# Shaping a nanobody against an AsnC/Lrp ligand binding domain

The target is a transcription regulator AsnC/Lrp ligand binding domain-containing protein from Rhizobiaceae.

Target sequence: MKPIFVQLQCAPGKTYEVADEIYRKEIVSEMYSTSGDYDLLLKVYVEEGQDIGKFINDNIATVPGISRSLTTLTFNAF

Starting nanobody, numbered sequentially along the chain: QVQLQESGGGLVQPGGSLRLSCAASGFTFSDYTMYWVRQAPGEGREWVSVIQDDGDSTYYADSVKGRFTIARDNVKNTLYLLMDSLKSDDTAVYYCAATDFSRPTYDFETHWGQGTQVTVSS

A model of the two together, with the target as the first chain:
Amino acid sequence: MKPIFVQLQCAPGKTYEVADEIYRKEIVSEMYSTSGDYDLLLKVYVEEGQDIGKFINDNIATVPGISRSLTTLTFNAF
Amino acid sequence: QVQLQESGGGLVQPGGSLRLSCAASGFTFSDYTMYWVRQAPGEGREWVSVIQDDGDSTYYADSVKGRFTIARDNVKNTLYLLMDSLKSDDTAVYYCAATDFSRPTYDFETHWGQGTQVTVSS
Repeated sequence: MKPIFVQLQCAPGKTYEVADEIYRKEIVSEMYSTSGDYDLLLKVYVEEGQDIGKFINDNIATVPGISRSLTTLTFNAF
Repeated sequence: QVQLQESGGGLVQPGGSLRLSCAASGFTFSDYTMYWVRQAPGEGREWVSVIQDDGDSTYYADSVKGRFTIARDNVKNTLYLLMDSLKSDDTAVYYCAATDFSRPTYDFETHWGQGTQVTVSS
């Protein structure tokens, strides 16, 4: 398994509602509020061959209150 | 290019019904999650309902549960909102929205229609 990182930009005033919905889905290993252009940072472990696009569409894009997301894939470097 | 156009809004009496439609083009409609979002004057946006690509609804706002039904027709590339038992506080501009899913980064961005006005007044 390797982690991916997903950053979420939430609609004004919606960050806690988004975080709560994602928490209840039990799909992330870690979640943090962040400063800057994005409001939440998610750490998600994915299996080799997992359809990341389908995962994001089914579990993240369906959460009310998200304006955009950015996904960072990781490579084994350490 | 994602294009979304809402229709079906209008003036309706309390307790009445409306069906909103959103015609979609410029993307593979059946692959995308769709949304209805409303905004009343001087208020923030409220996500009213969300429907997945396979037609399963995944969200209704507490304020509309039991009164509104989201539906999609993937053959006609059309999203619907069936609104029953309308109340004065349902008065808002209603927007259709869709997730534009970017590959290979798996990023997405929400695209919005122009909105349709729903006014509930006697």

All structures and effects on binding here are computed, and none has been tested experimentally.

1. What do D31N in CDR1 and T99N and R103Y in CDR3 do? The starting binder has no reliable placement, so its contacts are unknown. Predicted affinity increases, and this becomes the running best. The binder's Asn31 backbone hydrogen-bonds to target Asn57, Asn99 grazes target Ala61, and Tyr103 makes no lasting contact. No single change can take the credit.

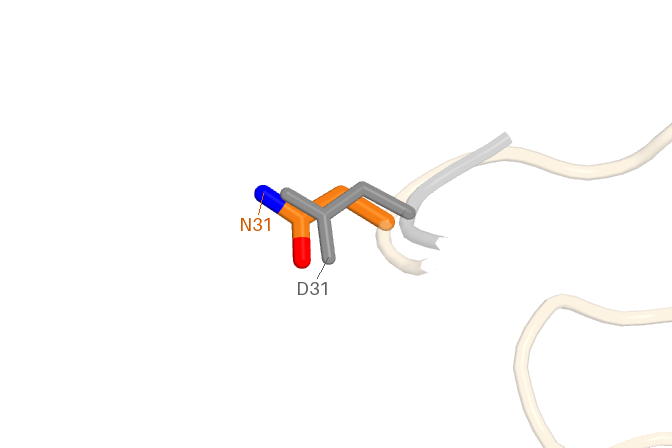
D31N, with no target residue near enough to draw; close-ups show old side chains in gray, new ones in orange and target residues in blue. These views use one predicted model apiece and draw its polar contacts as dashes; the discussion ignores those that don't recur across predictions.

2. How do Y35H, Y59N and F108L fare? Binder Tyr35 hydrogen-bonds to the target's Ala61 backbone, Tyr59 rests on target Pro64, and Phe108 nestles among target Ile56, Ile60, Ala61, Ile66 and Ser69. Predicted affinity decreases sharply. The binder has no clear placement, perhaps because smaller side chains fill this largely hydrophobic surface poorly.

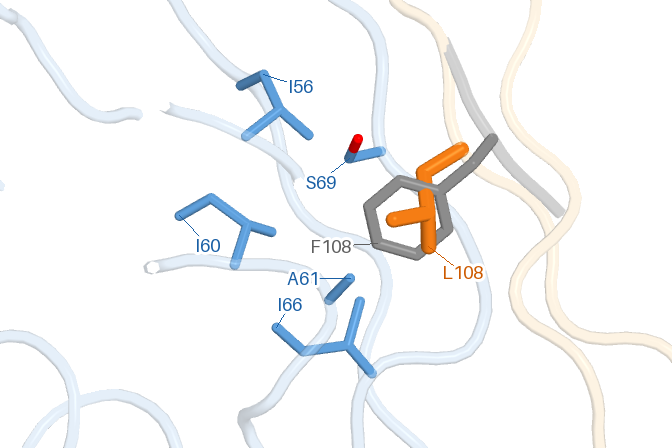
F108L beside target Ile56, Ile60, Ala61, Ile66 and Ser69.

3. What about Q52S, N99I and T110D? Binder Gln52 hydrogen-bonds to target Asp58, Asn99 brushes target Ala61, and Thr110 bonds to the backbone of target Ile66 and Ser67. The set is expected to hurt badly. No dependable complex emerges, possibly because aspartate cannot donate a hydrogen bond as threonine's hydroxyl can.

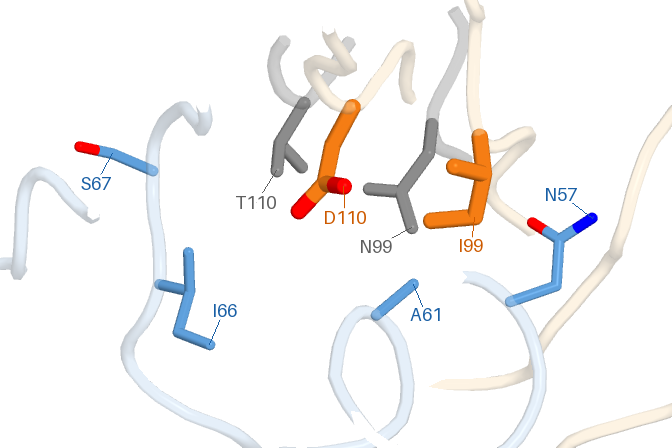
T110D and N99I with target Asn57, Ala61, Ile66 and Ser67.

4. What follows from T33S, F108N and E109S? Binder Thr33 hydrogen-bonds to target Asn57, Phe108 occupies the hydrophobic patch, and Glu109 lies against target Arg68. The changes are predicted to be very damaging. The binding position becomes uncertain, and putting polar asparagine among the target's isoleucines is a plausible cause.

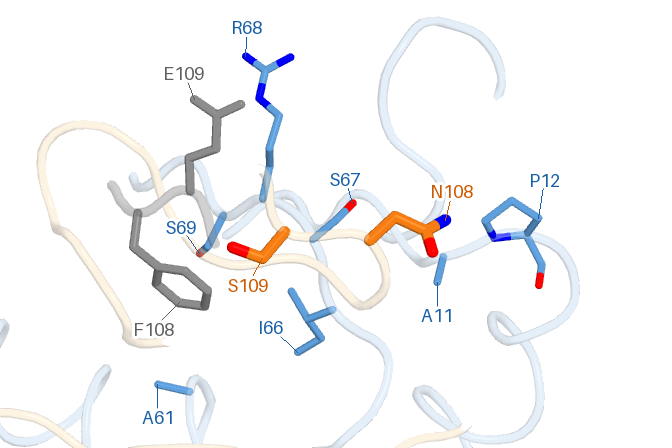
F108N and E109S, overlaid on the earlier pose, near target Ala61, Ile66, Arg68 and Ser69.

5. Where do S57I and D107N lead? Binder Ser57 has no stable contact, while Asp107 touches target Leu70 and hydrogen-bonds to the target's Thr71 backbone. The pair is expected to enhance affinity and is kept. Asn107 retains those contacts, and Ile57 still lacks a partner. Elsewhere, binder Phe101 reaches target Gly53 and Thr58 reaches target Thr62, while CDR1 loses hydrogen bonds to target Asn57. Removing a charge beside a leucine may help, but the cause is unclear.

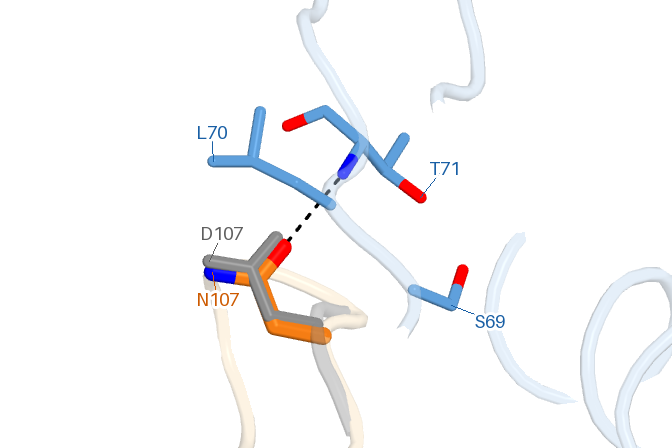
D107N alongside target Ser69, Leu70 and Thr71.

6. What happens with T33V and T110S? Binder Thr33 now only skims target Ala61, and Thr110 bonds to the backbone of target Ile66 and Ser67. Predicted affinity is essentially unchanged, so neither is kept. Val33 packs against target Ala61 and Thr62, while Ser110 holds target Ser67 but loses the bond to Ile66. Gains and losses may cancel.

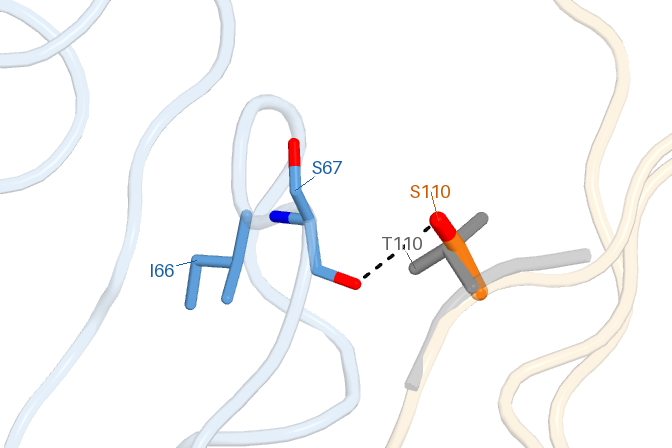
T110S next to target Ile66 and Ser67.

7. How does the design respond to T58L, Y106Q and N107S? Binder Thr58 touches target Thr62, Tyr106 spans target Ile52, Gly53, Thr71 and Leu73, and Asn107 meets target Leu70 and Thr71. The variant is far inferior by the score. Most contacts survive, but Gln106 misses target Leu73 and binder Gln52 leaves target Thr62. Losing the broad aromatic ring may matter, though the contacts hardly explain so large a drop.

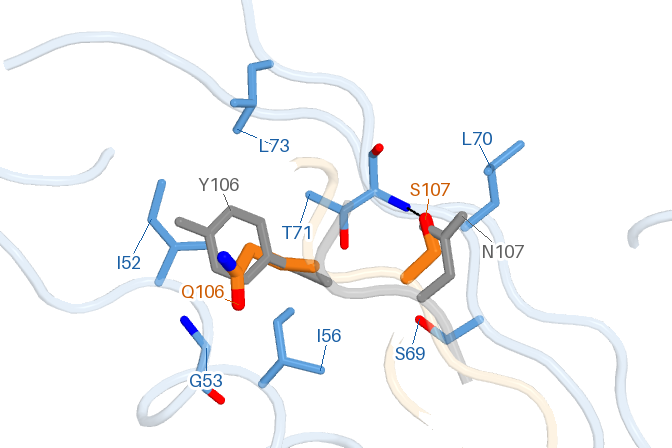
Y106Q and N107S with target Ile52, Gly53, Leu70, Thr71 and Leu73.

8. What comes of N99Q, Y106P and N107T? Binder Asn99 lightly touches target Ala61, while Tyr106 and Asn107 both hydrogen-bond to target Thr71. These changes are expected to reduce affinity greatly. The complex cannot be modelled reliably. Proline is a suspect, since it removes the aromatic ring and constrains the backbone beside a target strand.

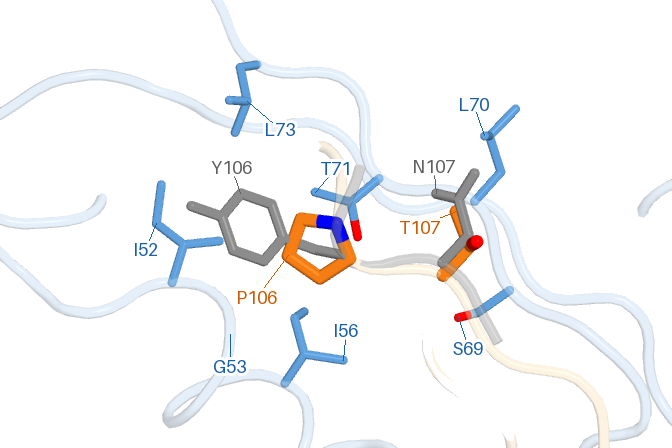
Y106P and N107T near target Ile52, Leu70, Thr71 and Leu73.

9. What do Q52S, N99R and T110D bring? Binder Gln52 hydrogen-bonds to target Asn57 and Asp58, Asn99 grazes target Ala61, and Thr110 bonds to target Ile66 and Ser67. Predicted affinity decreases. Arg99 bonds to the backbone of target Ala61 and Ile66, but Ser52 and Asp110 make only faint contact. Losing the backbone pairing with target Ser67 may outweigh what arginine adds.

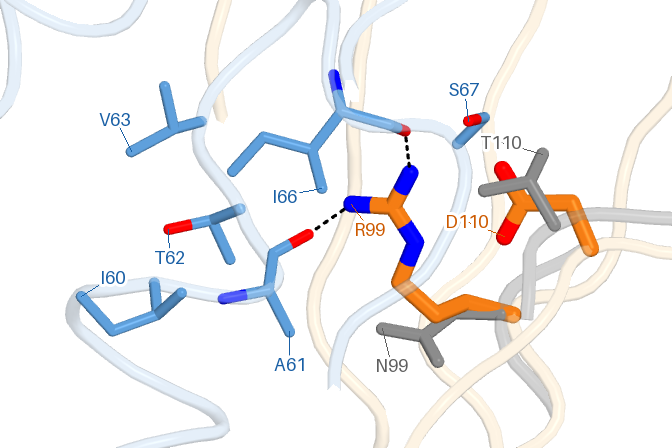
N99R and T110D facing target Ala61, Ile66 and Ser67.

10. How about T58S, Y59F and N99Q? The original binder residues touch target Thr62, Pro64 and, faintly, Ala61, respectively. Together the changes are predicted to be highly damaging. The binder has no trustworthy placement, so contacts cannot show why such conservative swaps cost so much.

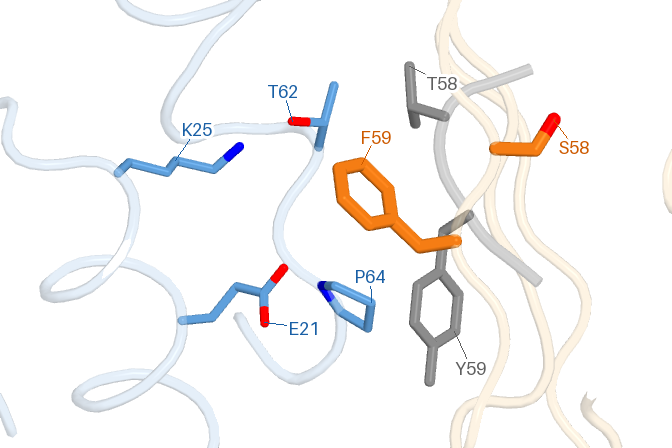
Y59F and T58S with target Glu21, Lys25, Thr62 and Pro64.

11. What is the effect of Y32A, T33V and Q52S? Binder Tyr32 has no regular partner, Thr33 skims target Ala61, and Gln52 bonds to target Asn57 and Asp58. The variant is superior by the score and becomes the running best. Val33 sits against target Asn57, Ala61 and Thr62, Ser52 makes only light contact, and Ala32 has no consistent contact. Binder Asn31 regains its bond to target Asn57. Valine brings no net gain in step 6, so smaller neighbors may help it settle here.

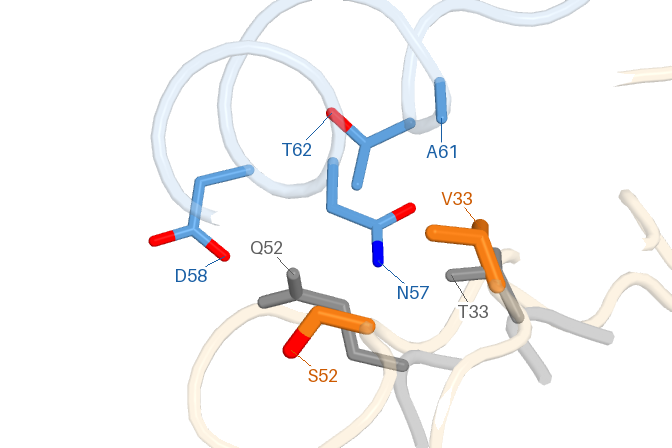
T33V and Q52S beside target Asn57, Asp58, Ala61 and Thr62.

12. What does V33I do alone? Binder Val33 contacts target Asn57, Ala61 and Thr62. Predicted affinity decreases steeply. Ile33 touches the same residues, but binder Asp53 loses its bond to target Asn57 and Tyr103 leaves target Gly53. The extra carbon probably crowds a snug site and shifts nearby loops.

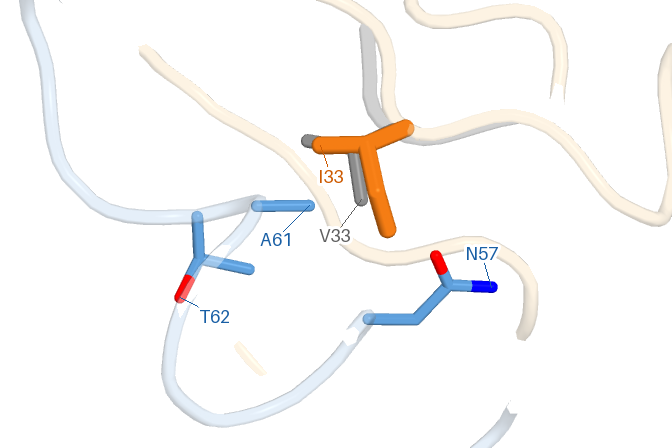
V33I against target Asn57, Ala61 and Thr62.

13. And S52Y? Binder Ser52 just reaches target Asp58 and Thr62. The change is expected to hurt severely. No convincing binding arrangement remains, which suggests that a site able to take serine or flexible glutamine lacks room for a rigid ring.

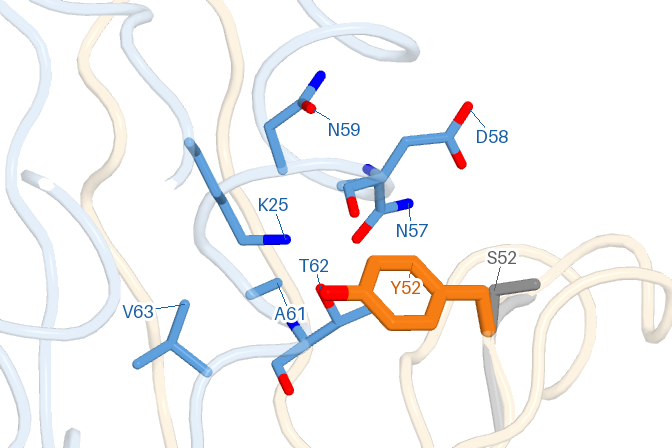
S52Y, overlaid on the earlier pose, near target Asn57, Asp58 and Thr62.

14. How does T110H compare? Binder Thr110 lies against target Ser67 and bonds to the backbone there and at Ile66. Histidine is expected to reduce affinity. It keeps the backbone pairing and the bond to target Ile66, but loses the side-chain bond and packing at Ser67. Binder Phe108 also leaves target Ile60. A small hydroxyl side chain seems to suit this strand better.

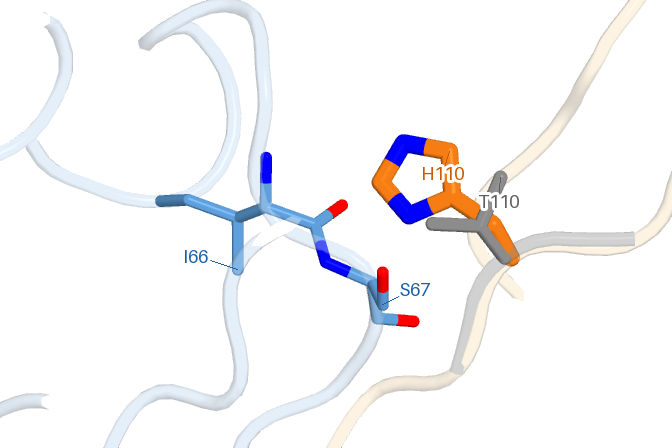
T110H with target Ile66 and Ser67.

15. What about F108Y with T110N? Binder Phe108 contacts target Ile60, Ala61, Ile66 and Ser69, and Thr110 holds target Ile66 and Ser67. The pair is inferior by the score. Tyr108 touches target Ile56 instead of Ile60, and Asn110 loses the side-chain bond and packing at target Ser67. Either that loss or a hydroxyl in the hydrophobic patch could be responsible.

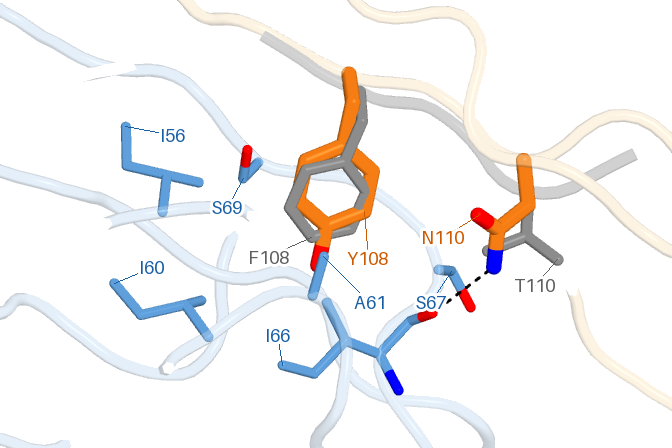
F108Y and T110N among target Ile56, Ile60, Ile66, Ser67 and Ser69.

16. What does T110S do by itself? Binder Thr110 bonds to the backbone of target Ile66 and Ser67. Predicted affinity increases greatly, and the change is kept. Ser110 preserves the contacts with target Ser67 but gives up Ile66. Binder Asn107 returns to target Leu70, while Tyr35 loses its bonds to the target backbone. Shedding a methyl group may ease the fit, though the contacts do not explain the size of the gain. The contrast with step 6 suggests it depends on Y32A, Q52S or both.

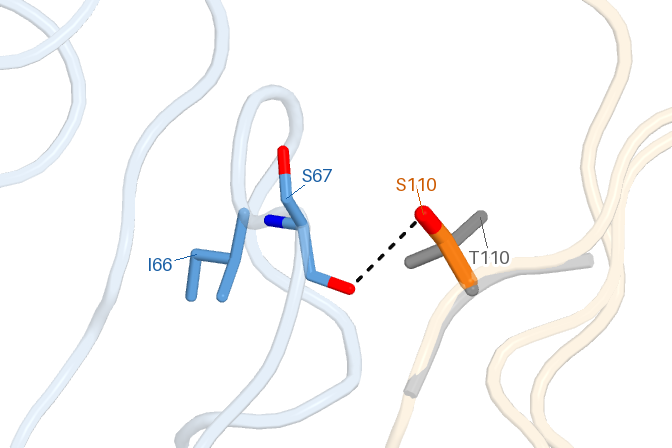
T110S alongside target Ile66 and Ser67.

17. How do V33L, Y35L and S110Y fare? Binder Val33 rests on target Ala61 and Thr62, Tyr35 brushes target Ile66, and Ser110 pairs with target Ser67. The set is predicted to be very damaging. Leu33 keeps valine's partners, Leu35 has no lasting contact, and Tyr110 bonds to the target's Ala61 backbone instead of Ser67. Binder Asn31 and Asp53 lose their bonds to target Asn57. Added bulk at positions 33 and 110 may be displacing the loops.

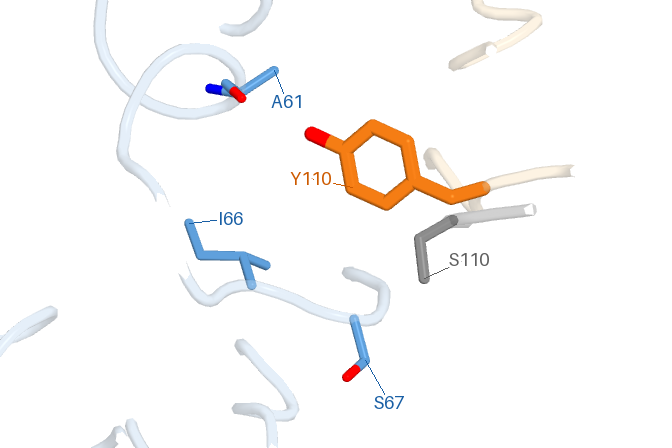
S110Y near target Ala61, Ile66 and Ser67.

The best design overall comes from step 16 and is far superior to the start by the score, with a confidently modelled interface. It carries D31N, Y32A, T33V, Q52S, S57I, T99N, R103Y, D107N and T110S.

Final sequence: QVQLQESGGGLVQPGGSLRLSCAASGFTFSNAVMYWVRQAPGEGREWVSVISDDGDITYYADSVKGRFTIARDNVKNTLYLLMDSLKSDDTAVYYCAANDFSYPTYNFESHWGQGTQVTVSS

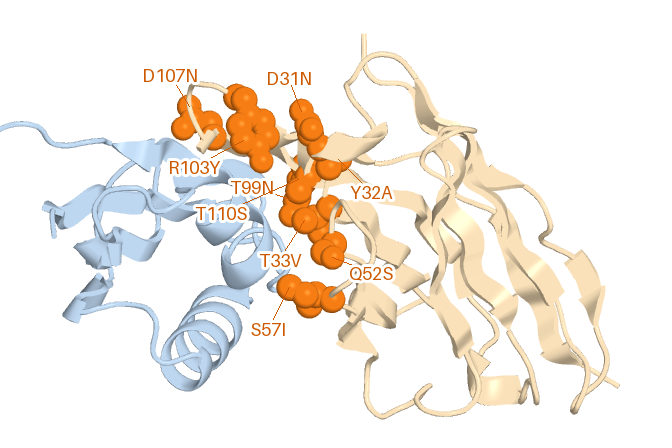
The final complex, with the target in pale blue, the binder in pale orange and side chains that differ from the start as orange spheres.

The predictions favor a binder whose CDR3 runs along the target strand from Ser67 to Thr71, making backbone hydrogen bonds. They favor aromatic Tyr106 over target Ile52 and Leu73, neutral Asn107 beside target Leu70, and Phe108 against target Ile60, Ala61 and Ile66, although these positions change only in combinations. The evidence is most direct at binder position 110, where a small hydroxyl side chain, serine in this setting, does best.

Around target Asn57 to Thr62, the predictions favor compact binder residues, with valine at 33 and serine at 52. In the final model, binder Asn31 and Asn99 add hydrogen bonds, Asp53 and Asp54 form salt bridges with target Lys54, Phe101 lies on the target helix, and Trp47 and Tyr59 cover target Pro64.

The predictions argue against anything larger than valine at binder position 33, tyrosine at 52, and bulky or charged residues at 110. Every combination that removes the aromatic ring at 106 or 108 is also expected to reduce affinity greatly.